# Side-chain preferences of a nanobody at the Phe86–Phe111 face of a thioredoxin-like fold protein

## The target surface and the starting binder

The binder covers a face of the target where an edge of β-strand, Leu108 to Phe111, lies near a loop carrying Phe86. Phe86, Ile89 and Tyr97 offer greasy and aromatic surface; Arg84 adds positive charge, and Glu34 and Glu41 add negative charge at another edge. The target is a thioredoxin-like fold domain-containing protein from Bacillales.

Target sequence: MNKNDLIEIFPSVVTNQTDCCDSDNNSEEGCCEESNQFFEESLELKEQLKEHFDKLVNVHLYNYELSMDRVLAQKKLSQLIQERGFGNISEDSVLRYVTPAVVVNGTLVSFATKPQMESVLKVLNK

The binder is a nanobody, numbered sequentially along its chain, that reaches this face with its three variable loops (CDR1, CDR2 and CDR3).

Starting binder sequence: QVQLVESGGGLVQAGGSLRLACIASGRTSDIHAMAWFRQAPGKEREFVAAILWRRGFAYYGESVKGRFTISRDNAKNTVYLQMNRLKPEDTAVYFCAATDNSGLYIRSPGEYNFWGQGTQVTVSS

The two are predicted to dock like this:
């Protein structure tokens, strides 16, 4: 039985504005602003996929307010980034360092950068 | 096309410090990650450190963790490698590398599309 493709979108962790980074020595200058931008870019990708594929693919946008989604995202991304040679990034840290991420049929297609439709299409056209 | 130029190499006594810089030019908006690799004579290139461009997450090879620090200055399209407590074993040509591959294997030199010419670091005992 052919199943619809599964696209999992892991948005950036949205940070509180009062906790924004502001130092070059912390190497995360502007991190709060980029995290919000990446969150919005993940929502945009979901809309693009729905518009392009309608019901032909399954798109899951993770919601970290849901404990099931948070735990699954932590476990999946920790394993997938380890396979990419980053070694042990703990499940407690992985969302901060790896999101936004996109996984297509279990394959990590992009991480820690703008999620793009082109990256998804390349894997699906295989 | 991305062009990478390293600077800051040289001769230093063991226990000393050096700071390498890598300036990127050209179509730098597509860079996903930048990294430092090193190659000693007769050996394969070894992963030293990488930084993810938009998130700023840094990662280190085990032999340099705690001694080296990678950082970036997005306004200058520059990545730095601060090397402290240098050992003779750190002697190598240090190469800057960059990639636009959003799903890269971060330690693999084959995943990096753009390379600098290298800068020599020599640590005397």
């Amino acid at each position: 039985m052919n199943k619809n493709d599964l696209i999992e979108i892991f948005p950036s962790v949205v940070t509180n504005q009062t906790d924004c980074c502001d130092s070059d020595n912390n190497s995360e200058e502007g991190c709060c602003e980029e995290s919000n931008q990446f969150f919005e870019e993940s929502l945009e990708l979901k809309e693009q996929l729905k518009e392009h594929f309608d019901k032909l693919v399954n798109v899951h946008l993770y919601n970290y307010e849901l404990s099931m989604d948070r735990v699954l995202a932590q476990k999946k991304l920790s394993q997938l980034i380890q396979e990419r040679g980053f070694g042990n990034i703990s499940e407690d840290s992985v969302l901060r360092y790896v999101t936004p991420a996109v996984v297509v049929n279990g394959t990590l297609v992009s991480f820690a950068t703008k999620p793009q439709m082109e990256s998804v299409l390349k894997v699906l056209n295989k | 096309q991305v062009q990478l130029v390293e600077s800051g190499g040289g001769l230093v006594q063991a226990g000393g410090s050096l700071r390498l810089a890598c300036i990127a030019s050209g179509r730098t908006s597509d860079i996903h990650a930048m990294a430092w690799f090193r190659q000693a004579p007769g050996k394969e290139r070894e992963f030293v450190a990488a930084i993810l461009w938009r998130r700023g997450f840094a990662y280190y090879g085990e032999s340099v963790k705690g001694r080296f620090t990678i950082s970036r200055d997005n306004a200058k399209n520059t990545v730095y490698l601060q090397m402290n407590r240098l050992k003779p074993e750190d002697t190598a040509v240090y190469f800057c590398a960059a990639t636009d591959n959003s799903g890269l294997y971060i330690r693999s030199p084959g995943e990096y599309n753009f390379w600098g010419q290298g800068t020599q670091v020599t640590v005397s005992s």

All structures and binding outcomes here are computed predictions; none has been measured. Each candidate is compared with the parent, meaning the best design so far.

## The third loop and the Phe86 patch

The first candidate carries L104Q, in CDR3. Scored against the parent, it is predicted to be detrimental. The parent's Leu104 makes only slight contact with the target's Arg84 and Phe111, and the model cannot place Gln104 reliably. A polar side chain probably suits the neighborhood of Phe111 less well than a greasy one. The parent is unchanged.

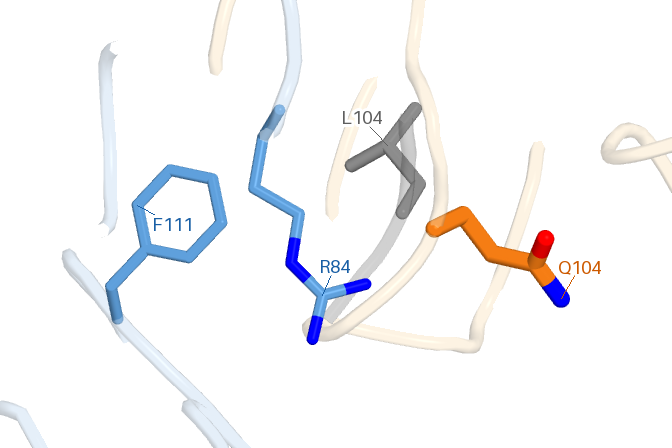
Close-up of L104Q near target residues Arg84 and Phe111, with the old side chain in gray, the new one in orange and the target in blue. These views use one predicted model apiece and draw its polar contacts as dashes; some don't hold up in repeat predictions, and the text doesn't count them.

The next candidate carries Y59F, in CDR2. What this edit does, basically, is leave predicted binding about as it was. Tyr59 rests against the target's Phe86, and Phe59 does the same. The edit removes only a hydroxyl, for which the parent's model shows no hydrogen bond, so the retained ring plausibly accounts for the result. The parent stays in place.

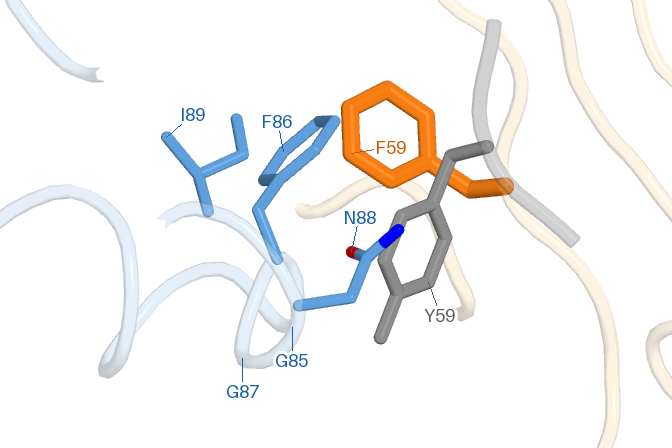
Close-up of Y59F beside target residues Gly85, Phe86, Gly87, Asn88 and Ile89.

Two edits come together in the next candidate: F57L in CDR2 and I106T in CDR3. The pair compromises predicted affinity for the target. In the parent, Phe57 sits among the target's Phe86, Ile89 and Tyr97, while Ile106 covers Phe86 and pairs backbone to backbone with Arg84. Neither replacement is placed with confidence. Both shrink a greasy side chain, which may weaken the cover over Phe86, but their effects cannot be separated. The parent is retained.

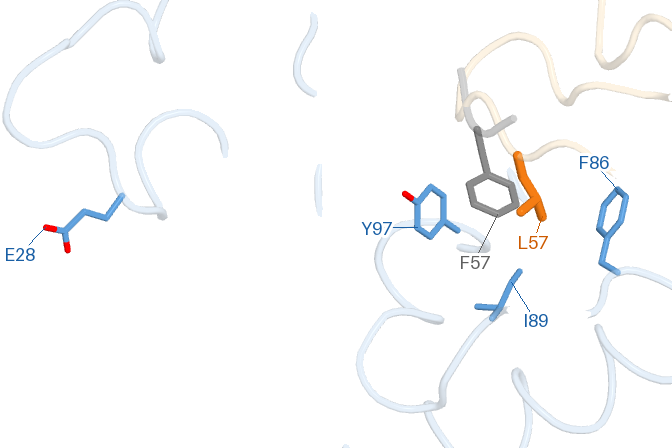
Close-up of F57L beside target residues Glu28, Phe86, Ile89 and Tyr97.

Another candidate combines Y59F in CDR2 with Y105G in CDR3. Against the target, it is predicted to perform worse than the parent. Tyr105 lies against the target's Glu83 and Arg84, and glycine has no side chain with which to replace that contact. Because Y59F alone, on this same parent, made little difference, the loss points to Y105G. Neither new residue has a dependable modelled position, and the pair is not carried forward.

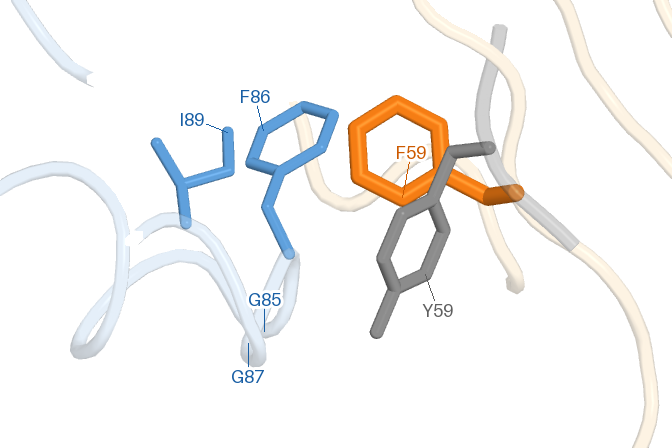
Close-up of Y59F, one edit of the pair, beside target residues Gly85, Phe86, Gly87 and Ile89.

## The third loop along the strand

Position 104 is edited again, this time as L104F. If this edit is made, the binder is expected to bind the target better. Where Leu104 had only slight contact with the target's Arg84 and Phe111, Phe104 settles firmly against Phe111. An aromatic side chain plausibly makes fuller use of that ring. There is some cost in the model: Leu52 loses its contact with Phe111, and Arg107 its packing against Gly85. L104F is carried forward in the new parent.

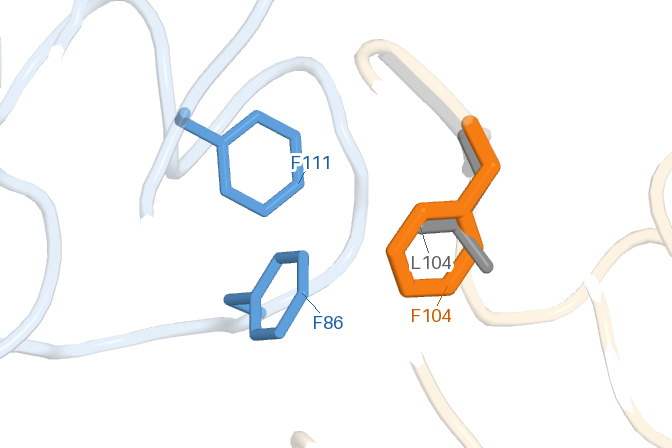
Close-up of L104F beside target residues Phe86 and Phe111.

Next door in CDR3, a candidate carries G103Y. In this variant, recognition of the target is predicted to be poorer. The backbone of Gly103 hydrogen-bonds to the target's Arg84 in the parent, and no reliable position emerges for Tyr103. The likeliest problem is bulk, since a large ring replaces a residue with no side chain at a point of close approach. The parent keeps its glycine.

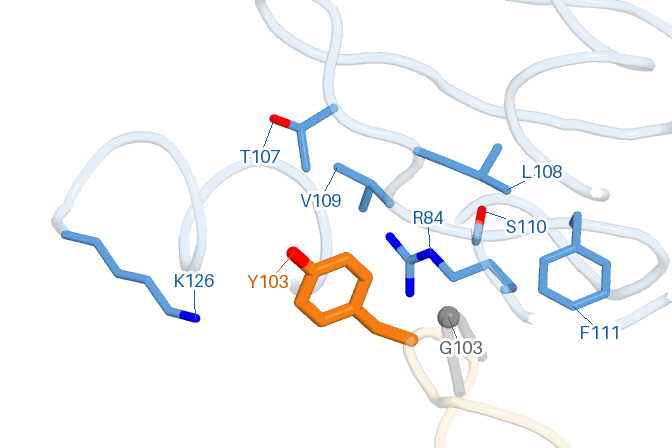
Close-up of G103Y beside target residues Arg84, Thr107, Leu108, Val109, Ser110, Phe111 and Lys126.

## The second loop, the first loop and Ile106

The next candidate pairs R55Y in CDR2 with I106M in CDR3. Scored together, the edits are predicted to be strongly detrimental. Arg55 hydrogen-bonds to the target's Ser12 and to the backbone of Thr99, and also lies against Phe38 and Ala112. Ile106 covers Gly85 and Phe86 while its backbone pairs with Arg84. Neither new side chain is confidently placed. Losing the positive charge at 55 may matter, but the pair does not show which edit does the harm. Neither is kept.

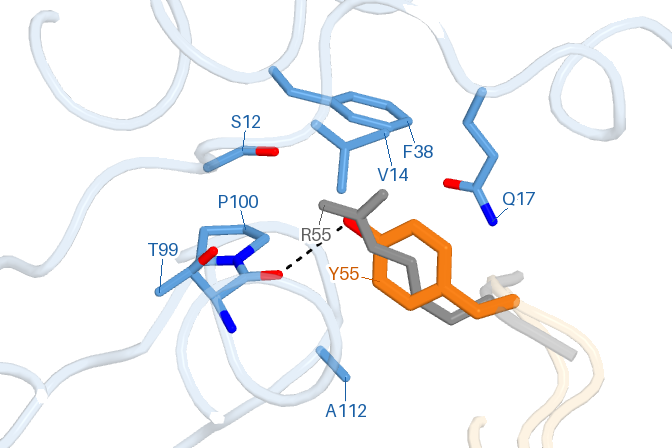
Close-up of R55Y beside target residues Ser12, Val14, Gln17, Phe38, Thr99, Pro100 and Ala112.

In CDR1, a candidate carries H32Q. What the edit does, basically, is sharply reduce predicted binding. His32 both hydrogen-bonds to the target's Thr113 and rests against it. Glutamine can still form hydrogen bonds but lacks the aromatic ring, so the ring is probably part of what this site needs. The model gives no trustworthy position for Gln32, and the histidine stays.

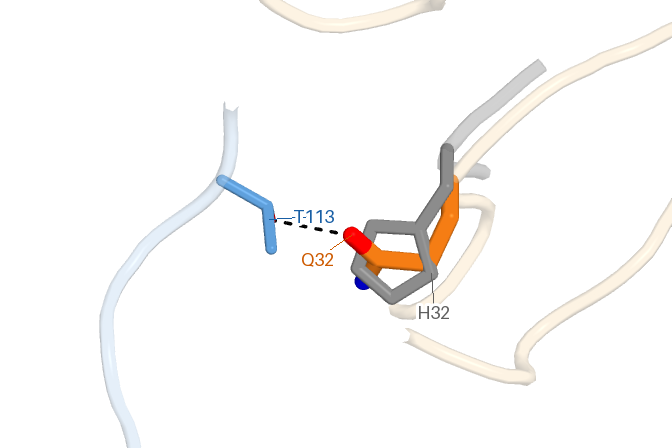
Close-up of H32Q beside target residue Thr113.

Ile106 in CDR3 is then edited alone, as I106F. The edit severely compromises predicted affinity for the target. The parent's isoleucine covers the target's Gly85 and Phe86, and its backbone pairs with that of Arg84. Phenylalanine is also greasy, so the larger size of its ring is the more likely difficulty, although Phe106 cannot be placed well enough to show a clash. The parent is unchanged.

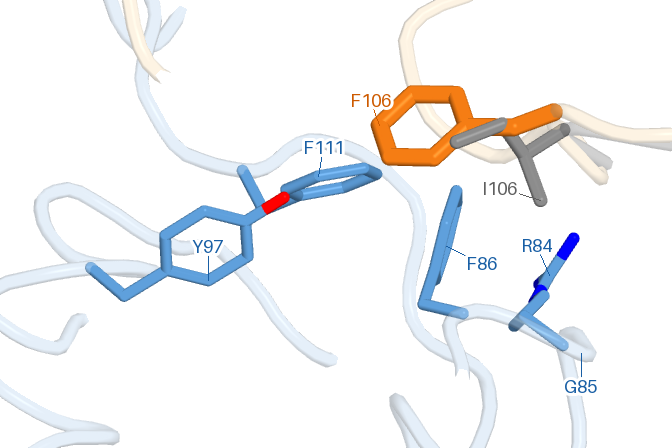
Close-up of I106F beside target residues Arg84, Gly85, Phe86, Tyr97 and Phe111.

At the acidic edge, a candidate carries R54Y, in CDR2. Against the target, it is predicted to perform worse than the parent. Arg54 forms a salt bridge with the target's Glu34 and lies along Phe38. Tyrosine brings a ring but no positive charge, and the lost charge pairing is a reasonable explanation. The placement of Tyr54 is uncertain, and the parent keeps Arg54.

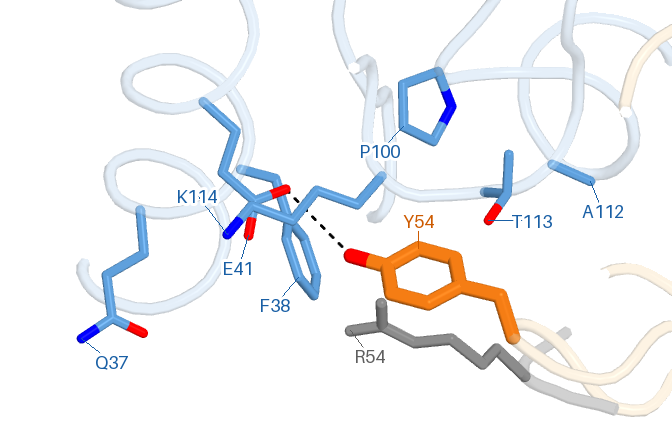
Close-up of R54Y beside target residues Gln37, Phe38, Glu41, Pro100, Ala112, Thr113 and Lys114.

## The Arg84 end of the interface

The next candidate carries Y105R, in CDR3. If this edit is made, the binder is expected to bind the target far better. The local contacts do not explain why: Tyr105 touched the target's Glu83 and Arg84, whereas Arg105 touches only Arg84, a residue of like charge. Other contacts do appear in the model. Leu52 regains Phe111, Arg55 hydrogen-bonds to the side chain of Thr99, and Tyr59 hydrogen-bonds to the backbone of Gly87. These may contribute. Y105R joins the parent.

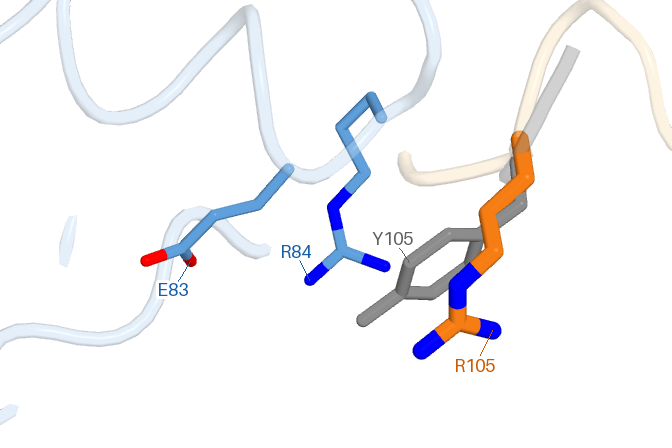
Close-up of Y105R beside target residues Glu83 and Arg84.

Two edits follow together: R55K in CDR2 and G103S in CDR3. In this variant, recognition of the target is predicted to be better. Lys55 gives up Arg55's bonds to the side chains of Ser12 and Thr99, but keeps those to the backbones of Arg96 and Thr99 and adds one to Val13. Ser103 hydrogen-bonds through its side chain to Arg84 and to the backbone of Leu108, and touches Val109 and Phe111. A small polar residue plausibly fits here where a bulky one did not, though the gain cannot be assigned to either edit alone. Both enter the parent.

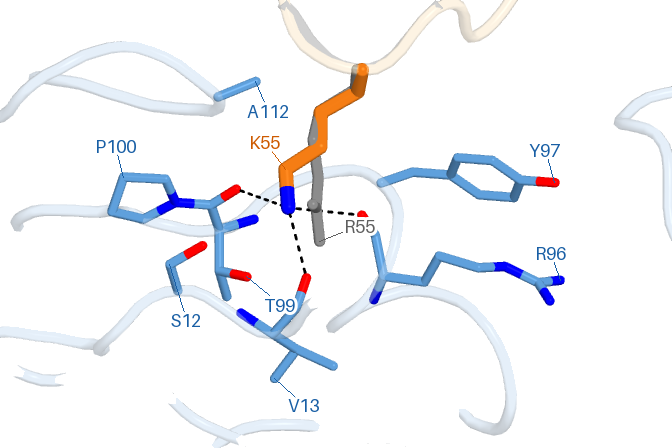
Close-up of R55K beside target residues Ser12, Val13, Arg96, Tyr97, Thr99, Pro100 and Ala112.

Another CDR3 pair combines S102N with I106N. Scored against the new parent, it is predicted to be detrimental. Asn102 keeps its backbone pairing with Phe111 and its bond to Ser119, but loses Ser102's bond to the backbone of Val109. Asn106 holds its contacts with Arg84, Gly85 and Phe86, and even adds a hydrogen bond to the backbone of Gly85. Elsewhere, Tyr59 loses its hydrogen bonds to Gly85 and Gly87. Placing a polar side chain over Phe86 may be unfavorable, but the two edits remain entangled. The parent stands.

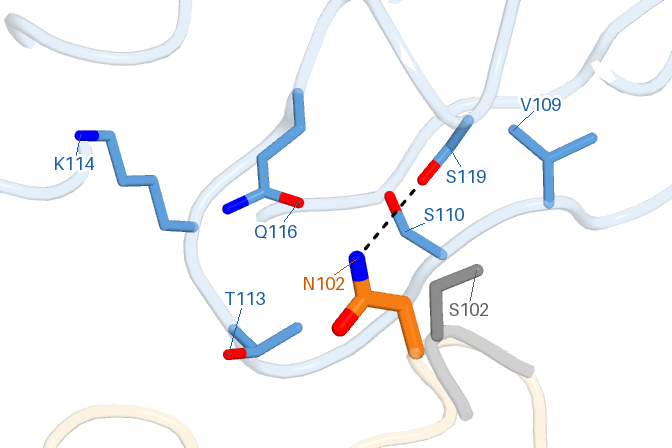
Close-up of S102N beside target residues Val109, Ser110, Thr113, Lys114, Gln116 and Ser119.

## From the Phe86 patch to the acidic edge

The next candidate joins F57Y in CDR2 with R107T in CDR3. What the pair does, basically, is leave predicted binding about as it was. Tyr57 keeps all of Phe57's contacts with the target's Phe86, Ile89 and Tyr97, as expected when one aromatic ring replaces another. Thr107 loses Arg107's hydrogen bond to the backbone of Gly85 and keeps only a faint contact there. Together the changes bring no predicted net gain, so the parent remains.

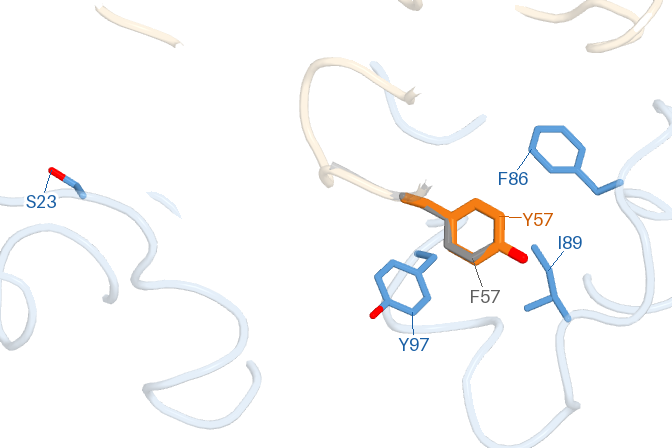
Close-up of F57Y beside target residues Ser23, Phe86, Ile89 and Tyr97.

Back in CDR1, a candidate carries H32I. The edit compromises predicted affinity for the target. Ile32 still touches Thr113, but loses His32's contact with Phe111 and its hydrogen bond to that residue's backbone. Isoleucine has neither an aromatic ring nor a polar group, which probably explains the loss. Ser103's side-chain bonds to Arg84 and Leu108 also disappear from the model. His32 is retained.

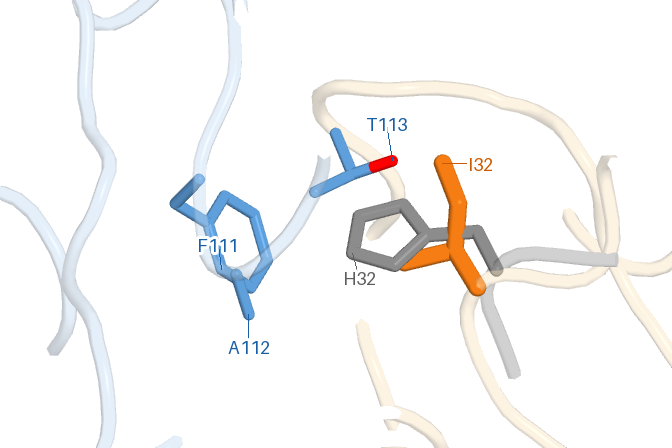
Close-up of H32I beside target residues Phe111, Ala112 and Thr113.

R54Y is tried once more, now on the current parent. Against the target, it is predicted to perform far worse than that parent. Arg54 here forms a salt bridge with Glu41 and touches Pro100. Tyr54 actually makes more contacts, reaching Phe38, Pro100, Ala112, Thr113 and Lys114, and it hydrogen-bonds to Glu41. Extra contact evidently does not compensate in the prediction, and the missing positive charge is again the simplest explanation. The arginine stays.

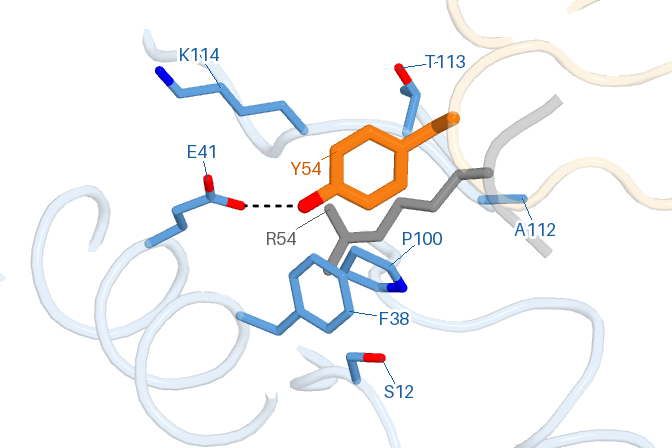
Close-up of R54Y beside target residues Ser12, Phe38, Glu41, Pro100, Ala112, Thr113 and Lys114.

The following candidate carries F57N, in CDR2. If this edit is made, the binder is expected to bind the target far worse. Phe57 lies against Phe86, Ile89 and Tyr97, a largely greasy setting in which a small polar side chain is likely a poor substitute. Asn57 has no dependable modelled position. The parent is unchanged.

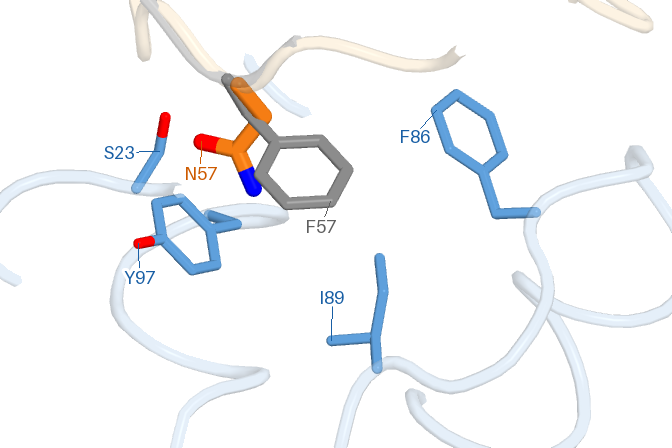
Close-up of F57N, laid onto the earlier design's pose, beside target residues Ser23, Phe86, Ile89 and Tyr97.

The last candidate carries Y59R, also in CDR2. In this variant, recognition of the target is predicted to be essentially intact. Tyr59 hydrogen-bonds to the backbones of Gly85 and Gly87; Arg59 bonds instead to those of Phe86 and Asn88, and still rests against Phe86. One set of polar contacts seems to stand in for the other. With no predicted gain, Y59R is not adopted.

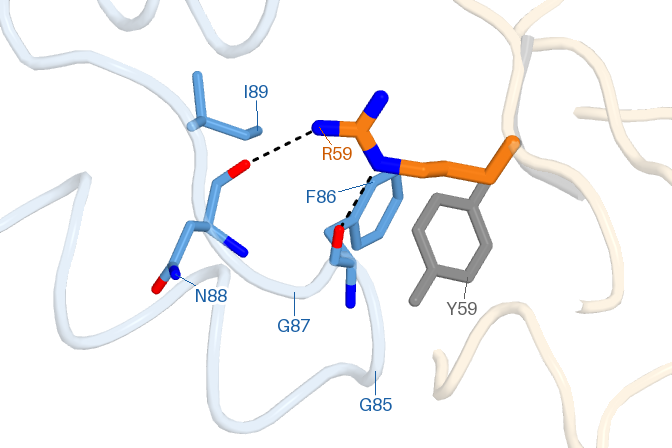
Close-up of Y59R beside target residues Gly85, Phe86, Gly87, Asn88 and Ile89.

## The resulting binder

The best design overall is therefore the parent that carries L104F, Y105R, R55K and G103S. It is predicted to bind far better than the starting binder, and its modelled interface is confident.

Final binder sequence: QVQLVESGGGLVQAGGSLRLACIASGRTSDIHAMAWFRQAPGKEREFVAAILWRKGFAYYGESVKGRFTISRDNAKNTVYLQMNRLKPEDTAVYFCAATDNSSFRIRSPGEYNFWGQGTQVTVSS

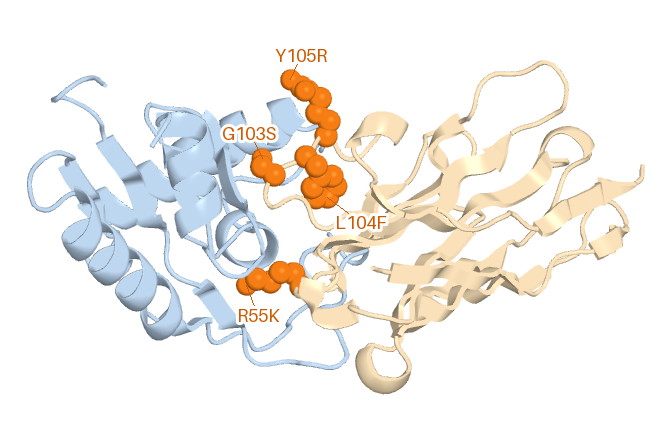
The whole final complex, with the target in pale blue, the binder in pale orange and the side chains that differ from the start shown as orange spheres.

## What this target wants from a binder

Across the Phe86 patch, the predictions favor an aromatic residue at binder position 57: tyrosine appears tolerated, whereas asparagine is strongly disfavored. Position 106 favors isoleucine. Phenylalanine alone is predicted to be much worse there, and threonine, methionine and asparagine appear only in losing pairs. Position 59 is more forgiving, accepting tyrosine, phenylalanine or arginine.

Along the strand, position 104 favors phenylalanine against the target's Phe111, and glutamine is best avoided. Position 103 appears to want a small residue: serine arrives in a favorable pair, while tyrosine is disfavored. Serine is the safer choice at 102, although asparagine was tested only alongside I106N. His32 should stay, since neither glutamine nor isoleucine replaces it well.

Charge matters at the acidic edge, where position 54 favors arginine over tyrosine on both parents tested. Position 55 seems to suit a positively charged residue. Lysine is supported there only in combination with G103S, and the case against tyrosine is blurred by I106M. At 105, arginine is strongly favored and glycine looks poor, though the contacts leave arginine's advantage unexplained. Position 107 may be flexible, as threonine is tolerated alongside F57Y.

The broader lesson is to match the character of each patch, not to count contacts: the predictions favor rings or compact greasy groups over Phe86 and Phe111, and positive charge facing Glu34 and Glu41.